Residue replacements in a nanobody against a polymerase nucleotidyl transferase domain

The target was a polymerase nucleotidyl transferase domain-containing protein from Oceanospirillaceae.

Target sequence: MTEDRLMLTLIEHNRSRIIDACQQFQVQRLSLFGSAATDQFNEQASDIDLLVEFNAQLKPTEYSACYFGLLSHLEVLLDRDIDLLTRSSLKNPYLKASIESTQQVLFDAA

Starting nanobody, numbered sequentially along the chain like the target: QVQLQESGGGLVQAGGSLRLSCAASGNISRSPVLGWYRQAPGKEREFVAAIAGHGITQYADSVKGRFTISRDNAKNTVYLQMNSLKPEDTAVYYCASWRGRYWGQGTQVTVSS

Predicted complex (target, then binder):
Amino acid sequence: MTEDRLMLTLIEHNRSRIIDACQQFQVQRLSLFGSAATDQFNEQASDIDLLVEFNAQLKPTEYSACYFGLLSHLEVLLDRDIDLLTRSSLKNPYLKASIESTQQVLFDAA
Amino acid sequence: QVQLQESGGGLVQAGGSLRLSCAASGNISRSPVLGWYRQAPGKEREFVAAIAGHGITQYADSVKGRFTISRDNAKNTVYLQMNSLKPEDTAVYYCASWRGRYWGQGTQVTVSS
Repeated sequence: MTEDRLMLTLIEHNRSRIIDACQQFQVQRLSLFGSAATDQFNEQASDIDLLVEFNAQLKPTEYSACYFGLLSHLEVLLDRDIDLLTRSSLKNPYLKASIESTQQVLFDAA
Repeated sequence: QVQLQESGGGLVQAGGSLRLSCAASGNISRSPVLGWYRQAPGKEREFVAAIAGHGITQYADSVKGRFTISRDNAKNTVYLQMNSLKPEDTAVYYCASWRGRYWGQGTQVTVSS
């Protein structure tokens, strides 16, 4: 069994709860990327890399509450440190292209 | 491994100000959420403030308007500017990762009346 299948099992086991969290915190799109989206994931040590996009209509205070709320909820749910990047913070075109080429979409409200 | 090192603590009169620094080193994720916690003698450790890599912040109600968290990503350093200090702010202040996996050694802040 590869570590990719262990991560996919963790995600699928919790899929409905992940979807519920995305709806609760007004997520438009959530994607898995980085080592957790590849066969290099170490279940014991690896952070989970997520790319999030929130409802574009959120006011700044709502955005902050959604970001930290989602982060806390998923860290408890998945029992892992989460590196939660926002799409709006991606300014480096090489990093953006790398993430887009490796990402696995977990939730898409559209 | 991530190492966190606090500095800037000390003794200050009520109404005064201090600035704490937290230097992060080691195998750091691209934009880790870092924060400050504090523990007064005989009390549980409590949340003070956090900052995400992209600059979004969160504060405990007890420090809003008085404390400001900021970061310098080029230096991997997070700061806590503490103004209008009260004796109730006396505590050991810890820098930590968001989930609390990594903690600094702490820096003492003492506010005299």

Every structure and change in binding described here was predicted, and none was measured.

Trial 1. R30S/Q58L left the nanobody about as likely to bind, by the model, so the starting design remained the baseline. In CDR1, R30 had formed a salt bridge with target D49 and rested against L95, whereas serine only grazed target D83. In CDR2, leucine at 58 kept glutamine's contact with target F68. The salt bridge seemed dispensable, unless the leucine made up for its loss.

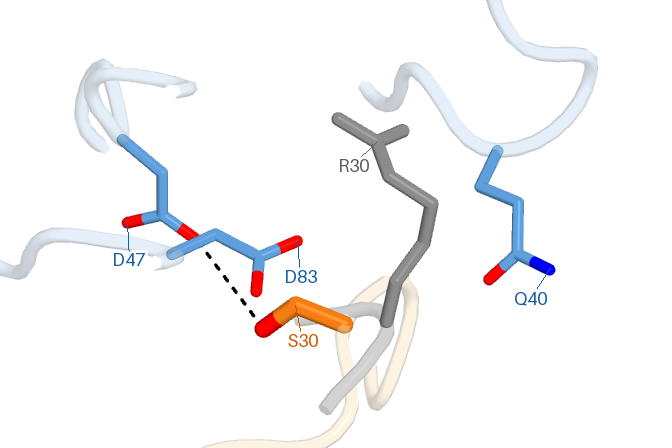
R30S near target Q40, D47 and D83, with the old binder laid onto the new pose, the old side chain gray, the new one orange and target residues blue. Only one of the repeated predictions is pictured each time, with dashes for its possible hydrogen bonds; only those that persist from model to model count as bonds in the text.

Trial 2. R30S/T57R/R101Q was less likely to bind, by the model, and was dropped. The variant could not be placed reliably on the target. T57 had hydrogen-bonded to target S64 through backbone, and R101 in CDR3 had formed a salt bridge with target D81. Since R30S had been tolerated in trial 1, the bulk added at 57 or the charge removed at 101 was the likelier cause.

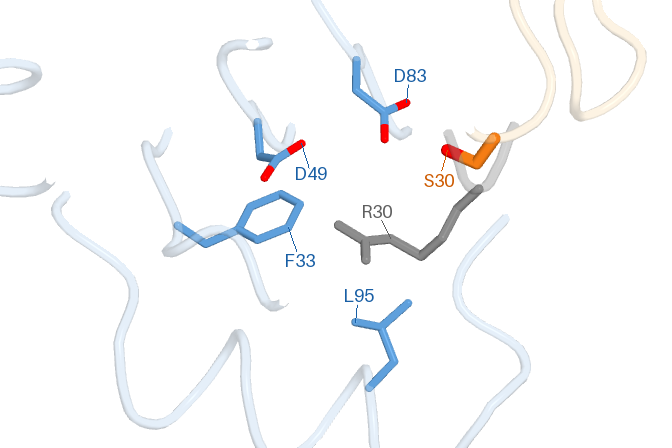
R30S with target F33, D49, D83 and L95.

Trial 3. With R30K/I56T/R99T, the model judged binding much less likely and found no dependable arrangement. Lysine preserved the charge at 30, but threonine put a polar group where I56 had nestled against target Y63, S64 and F68. R99 had lain against target E75 and paired with D79, a role that a short, neutral threonine would struggle to fill.

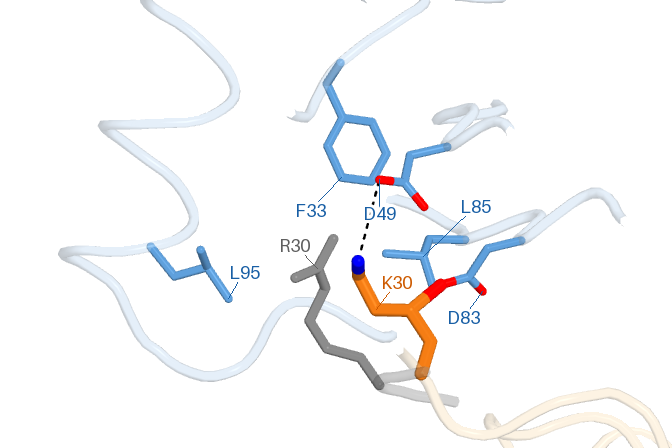
R30K with target F33, D49, D83, L85 and L95.

Trial 4. R30K/R99Y/R101K also made predicted binding far less likely, and the complex was too uncertain to read. Tyrosine kept a large side chain at 99 but lacked the charge to pair with target D79. The lysines stayed positive, though they could not necessarily reproduce arginine's reach and hydrogen bonding toward target D49 and D81.

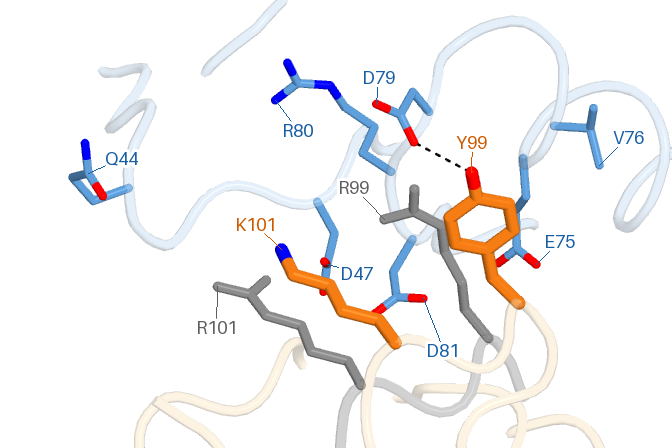
R99Y and R101K with target Q44, D47, E75, V76, D79, R80 and D81.

Trial 5. The modelled likelihood of binding was essentially unchanged by V33A/H54D, and the baseline stayed. Alanine in CDR1 only brushed target F68 and L71, where valine had leaned on L71. In CDR2, H54 had touched target Y67, T86 and S89. Aspartate gave up Y67, kept the others and added a hydrogen bond to T86, which may have offset the lost packing.

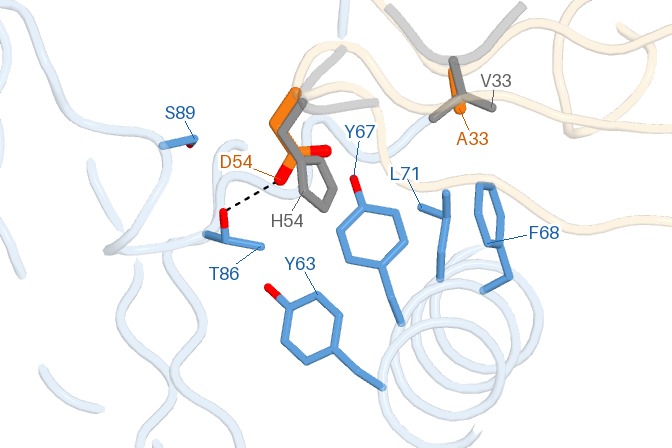
H54D and V33A with target Y63, Y67, F68, L71, T86 and S89.

Trial 6. A52K/T57F/W98A was far less likely to bind, by the model, which gave it no trustworthy placement. A52 had sat against target Y67, where a long, charged lysine might not fit, and phenylalanine added bulk at the link to target S64. Alanine at 98 removed the CDR3 ring that had covered target F68 and L71. Any of these could have disrupted the hydrophobic contact.

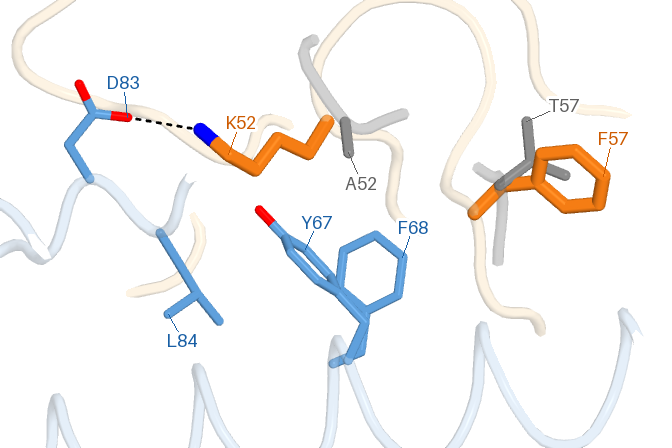
A52K and T57F with target Y67, F68, D83 and L84.

Trial 7. After A50F/R99G, binding was much less likely in the model, and no clear complex emerged. A50 in CDR2 had just reached target F68, possibly leaving too little room for another ring. Glycine removed the whole side chain that had engaged target E75 and D79, and may also have loosened CDR3.

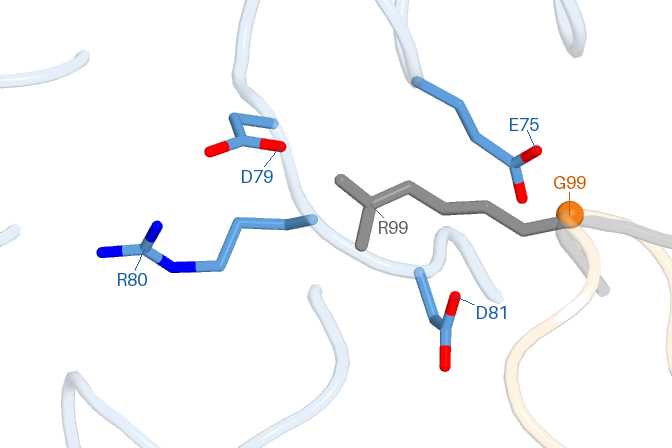
R99G, with the variant laid onto the earlier design's pose, near target E75, D79, R80 and D81.

Trial 8. The model rated S31L/R99Q/R101Y far less likely to bind and could not settle its position. S31 in CDR1 had made only a glancing contact with target D83, while R99 and R101 had been paired with target D79 and D81. Glutamine and tyrosine can donate hydrogen bonds, but losing both positive charges beside this acidic loop was a plausible cause.

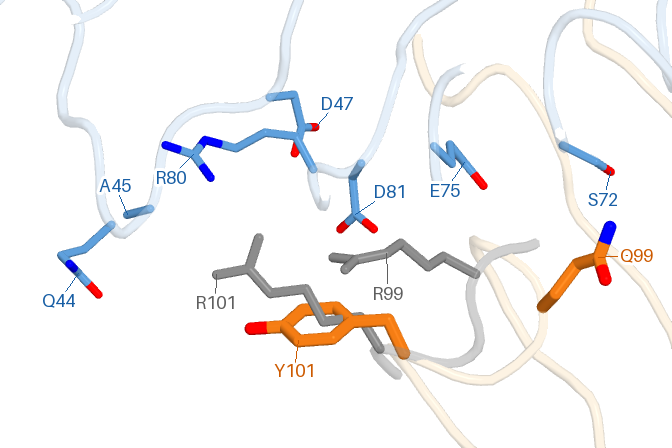
R99Q and R101Y, with the variant laid onto the earlier design's pose, near target Q44, A45, D47, S72, E75, R80 and D81.

Trial 9. A50L/R101N sharply lowered the predicted likelihood of binding, leaving the geometry uncertain. Like phenylalanine in trial 7, leucine enlarged a small residue next to target F68. Asparagine, meanwhile, could not replace the salt bridge from R101 to target D81. Crowding, lost charge or both could have been responsible.

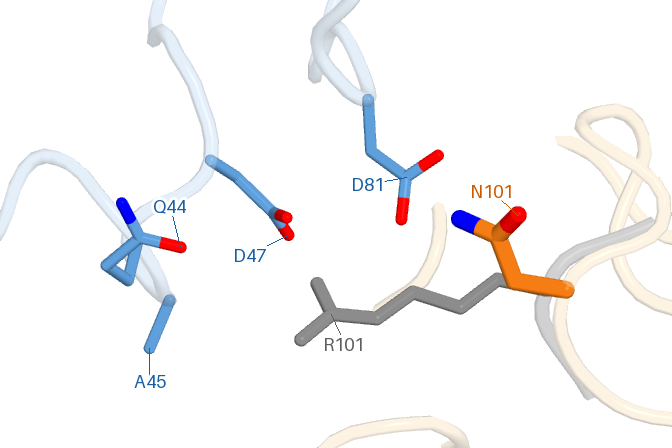
R101N, with the variant laid onto the earlier design's pose, near target Q44, A45, D47 and D81.

Trial 10. For H54L/Q58V, the model made binding far less likely and offered no reliable structure. Aspartate at 54 and leucine at 58 had each been tolerated in earlier pairs. Position 54 may have needed a polar group near target T86 and S89, or the short, branched valine may have fitted poorly against target F68.

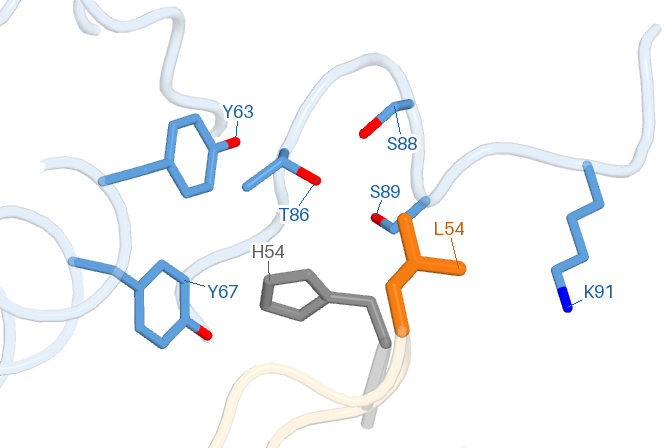
H54L with target Y63, Y67, T86, S88, S89 and K91.

Trial 11. I56V was more likely to bind, by the model, and became the baseline. Valine kept isoleucine's contacts with target Y63, S64 and F68 and also reached Y67. Nearby, binder H54 left target S89 to touch and hydrogen-bond to Y63, and binder R30 gained contact with target D83. Removing a single methyl group apparently let CDR2 sit more snugly among the aromatic rings while staying hydrophobic.

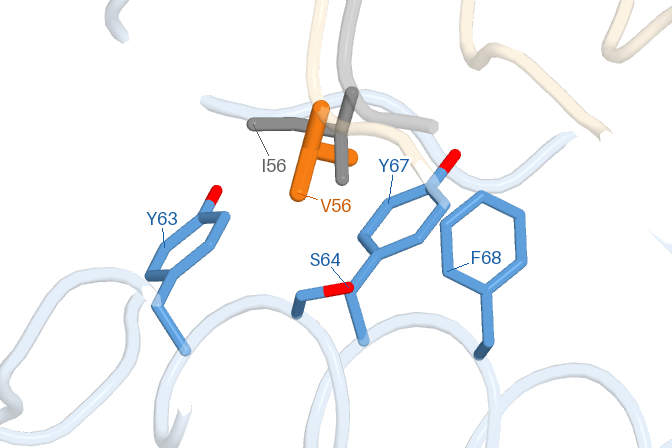
I56V with target Y63, S64, Y67 and F68.

Trial 12. Adding P32S/Q58K made the nanobody more likely to bind in the model, and both replacements were carried forward. P32 had made no lasting contact, and serine only skimmed target D83. Lysine, like glutamine, lay against target F68. Elsewhere, binder S31 gained contact with target L85 and binder V33 with F68, while R30 lost its salt bridges to target D49 and D83. Removing proline may have let CDR1 resettle, though neither replacement was tested alone.

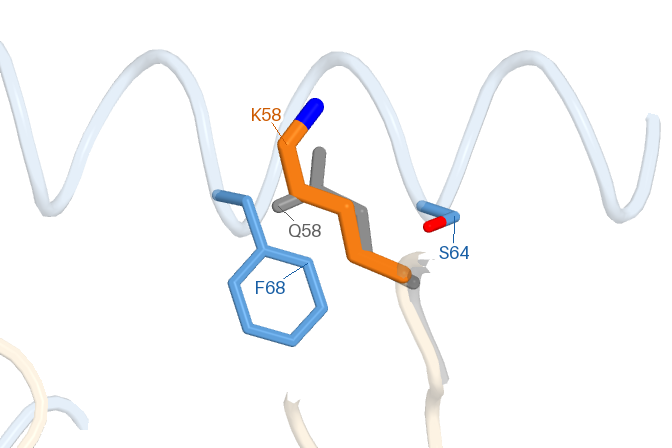
Q58K with target S64 and F68.

Trial 13. S31L/G53K/R101E was less likely to bind than this baseline, by the model, and was set aside. The nanobody shifted, and leucine at 31 lost serine's contact with target L85. Lysine at 53 in CDR2 formed a salt bridge with target D83, where glycine had made no steady contact. Binder H54 moved from target Y63, Y67 and T86 to D83 and L85. Glutamate at 101 put a negative charge beside target D81, arginine's former partner, so repulsion was a likely cost.

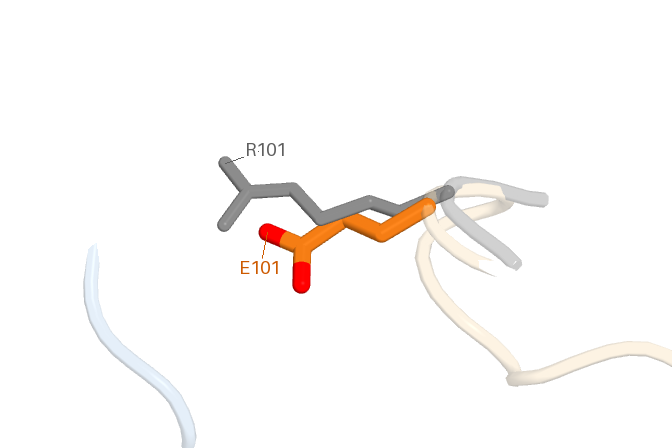
R101E, with the old binder laid onto the new pose and no target residue close enough to be drawn.

Trial 14. S31L/V33A/G53K raised the modelled likelihood of binding and became the baseline. The nanobody shifted here too, with K53 lying against target D83 in a salt bridge and H54 leaving target Y63, Y67 and T86. L31 gave up target L85 and just grazed D81, while A33 eased away from target F68 and L71. Binder S32 now touched target L71 and hydrogen-bonded to E75, and binder A52 reached F68. The contrast with trial 13 suggested that S31L/G53K could work with R101 retained, with the smaller residue at 33, or with both.

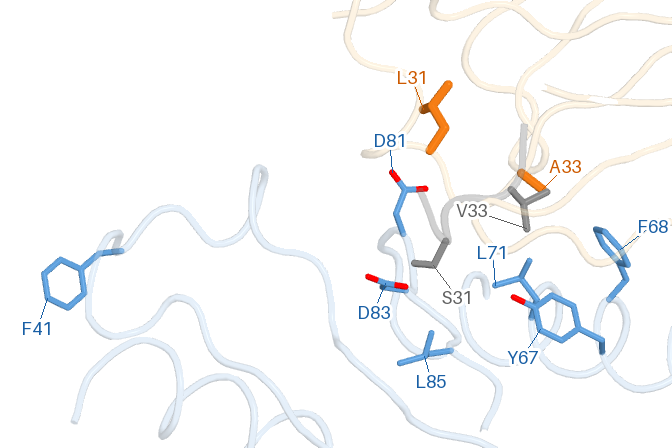
V33A and S31L with target F41, Y67, F68, L71, D81, D83 and L85.

Trial 15. By the model, S32G/A52L/W98N was much less likely to bind, and no credible complex was found. Glycine removed the hydroxyl suited to bonding with target E75, and leucine may have crowded the spot where A52 met target Y67 and F68. Asparagine could hardly match W98, which had covered target F68 and L71 and hydrogen-bonded to S72.

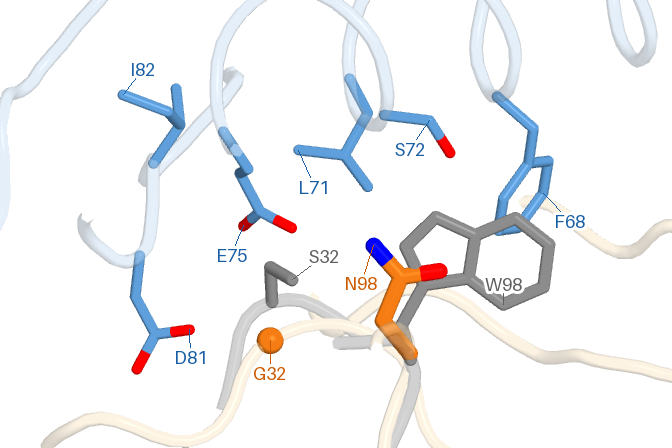
W98N and S32G, with the variant laid onto the earlier design's pose, near target F68, L71, S72, E75, D81 and I82.

Trial 16. With S32H/V56M, predicted binding became far less likely. Histidine traded serine's contacts with target L71 and E75 for a hydrogen bond to D47 and packing along D81, I82 and D83. Methionine kept valine's aromatic neighbors and added target S64, while binder R99 lost its packing against target D81. The contacts did not explain so large a drop, though both larger side chains may have strained the fit.

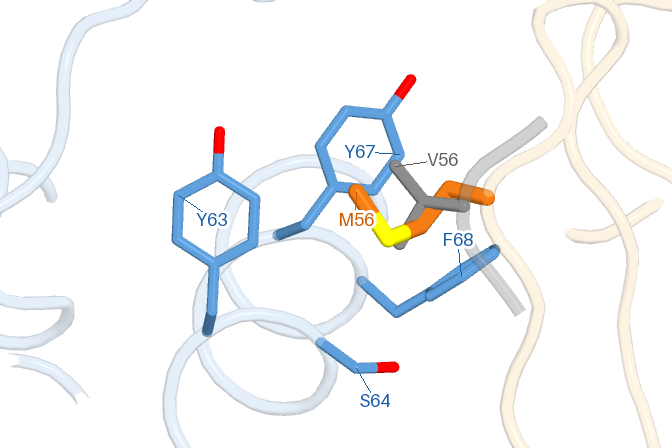
V56M with target Y63, S64, Y67 and F68.

Trial 17. S29N left the design about equally likely to bind, by the model, and was not kept. This CDR1 serine had no steady partner, and asparagine only brushed target N42, A45 and S46, consistent with a position at the rim of the interface.

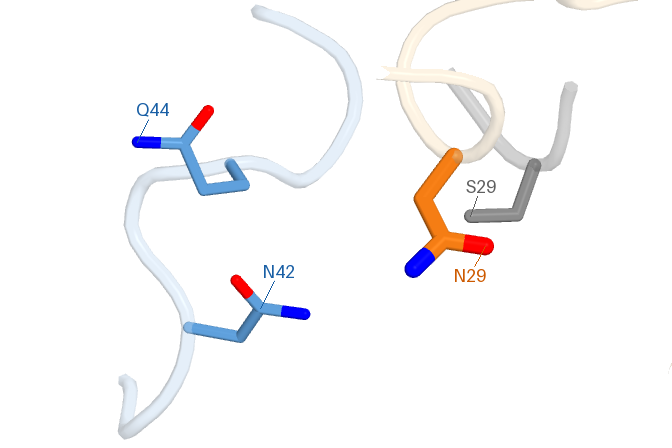
S29N with target N42 and Q44.

The best design came from trial 14 and carried S31L/P32S/V33A/G53K/I56V/Q58K. By the model, it was far more likely to bind than the starting nanobody, and its interface was predicted with confidence.

Final sequence: QVQLQESGGGLVQAGGSLRLSCAASGNISRLSALGWYRQAPGKEREFVAAIAKHGVTKYADSVKGRFTISRDNAKNTVYLQMNSLKPEDTAVYYCASWRGRYWGQGTQVTVSS

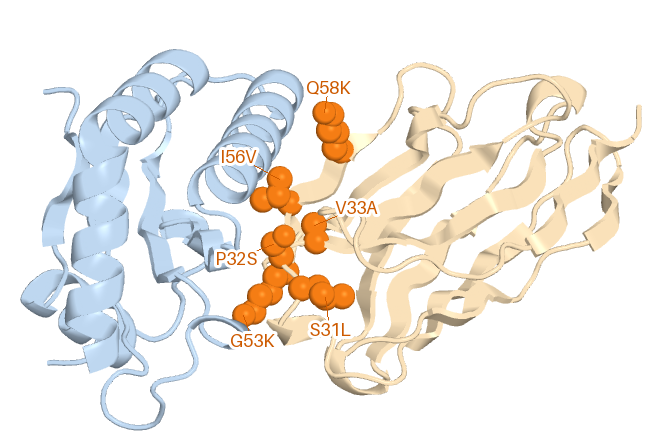
The whole final complex, with the target pale blue, the binder pale orange and side chains that differ from the start as orange spheres.

The predictions favored a close, hydrophobic fit to the target helix bearing Y63, Y67, F68 and L71. The binder supplied this with small residues at 50 and 52, valine at 56 and the large ring of W98, which also hydrogen-bonded to target S72. K58 lay along target F68, and T57 kept a backbone hydrogen bond to target S64. Only the preference for valine over isoleucine at 56 was shown to help in isolation.

Beside that patch, the predictions favored positive and polar side chains facing the target's acids. Binder R99 paired with D79 and D81, K53 with D83, and the small S32 hydrogen-bonded to E75. H54 added a hydrogen bond to target D83 and contact with L85. R101 was not among the main final contacts, but every variant that replaced it fared worse. Binder positions 29 and 30 appeared more forgiving.

The predictions argued against enlarging binder positions 50, 52 or 57, replacing W98 or R99, putting threonine or methionine at 56, and placing a negative charge near target D81. Each of these warnings came from combined replacements, so the individual costs remained uncertain.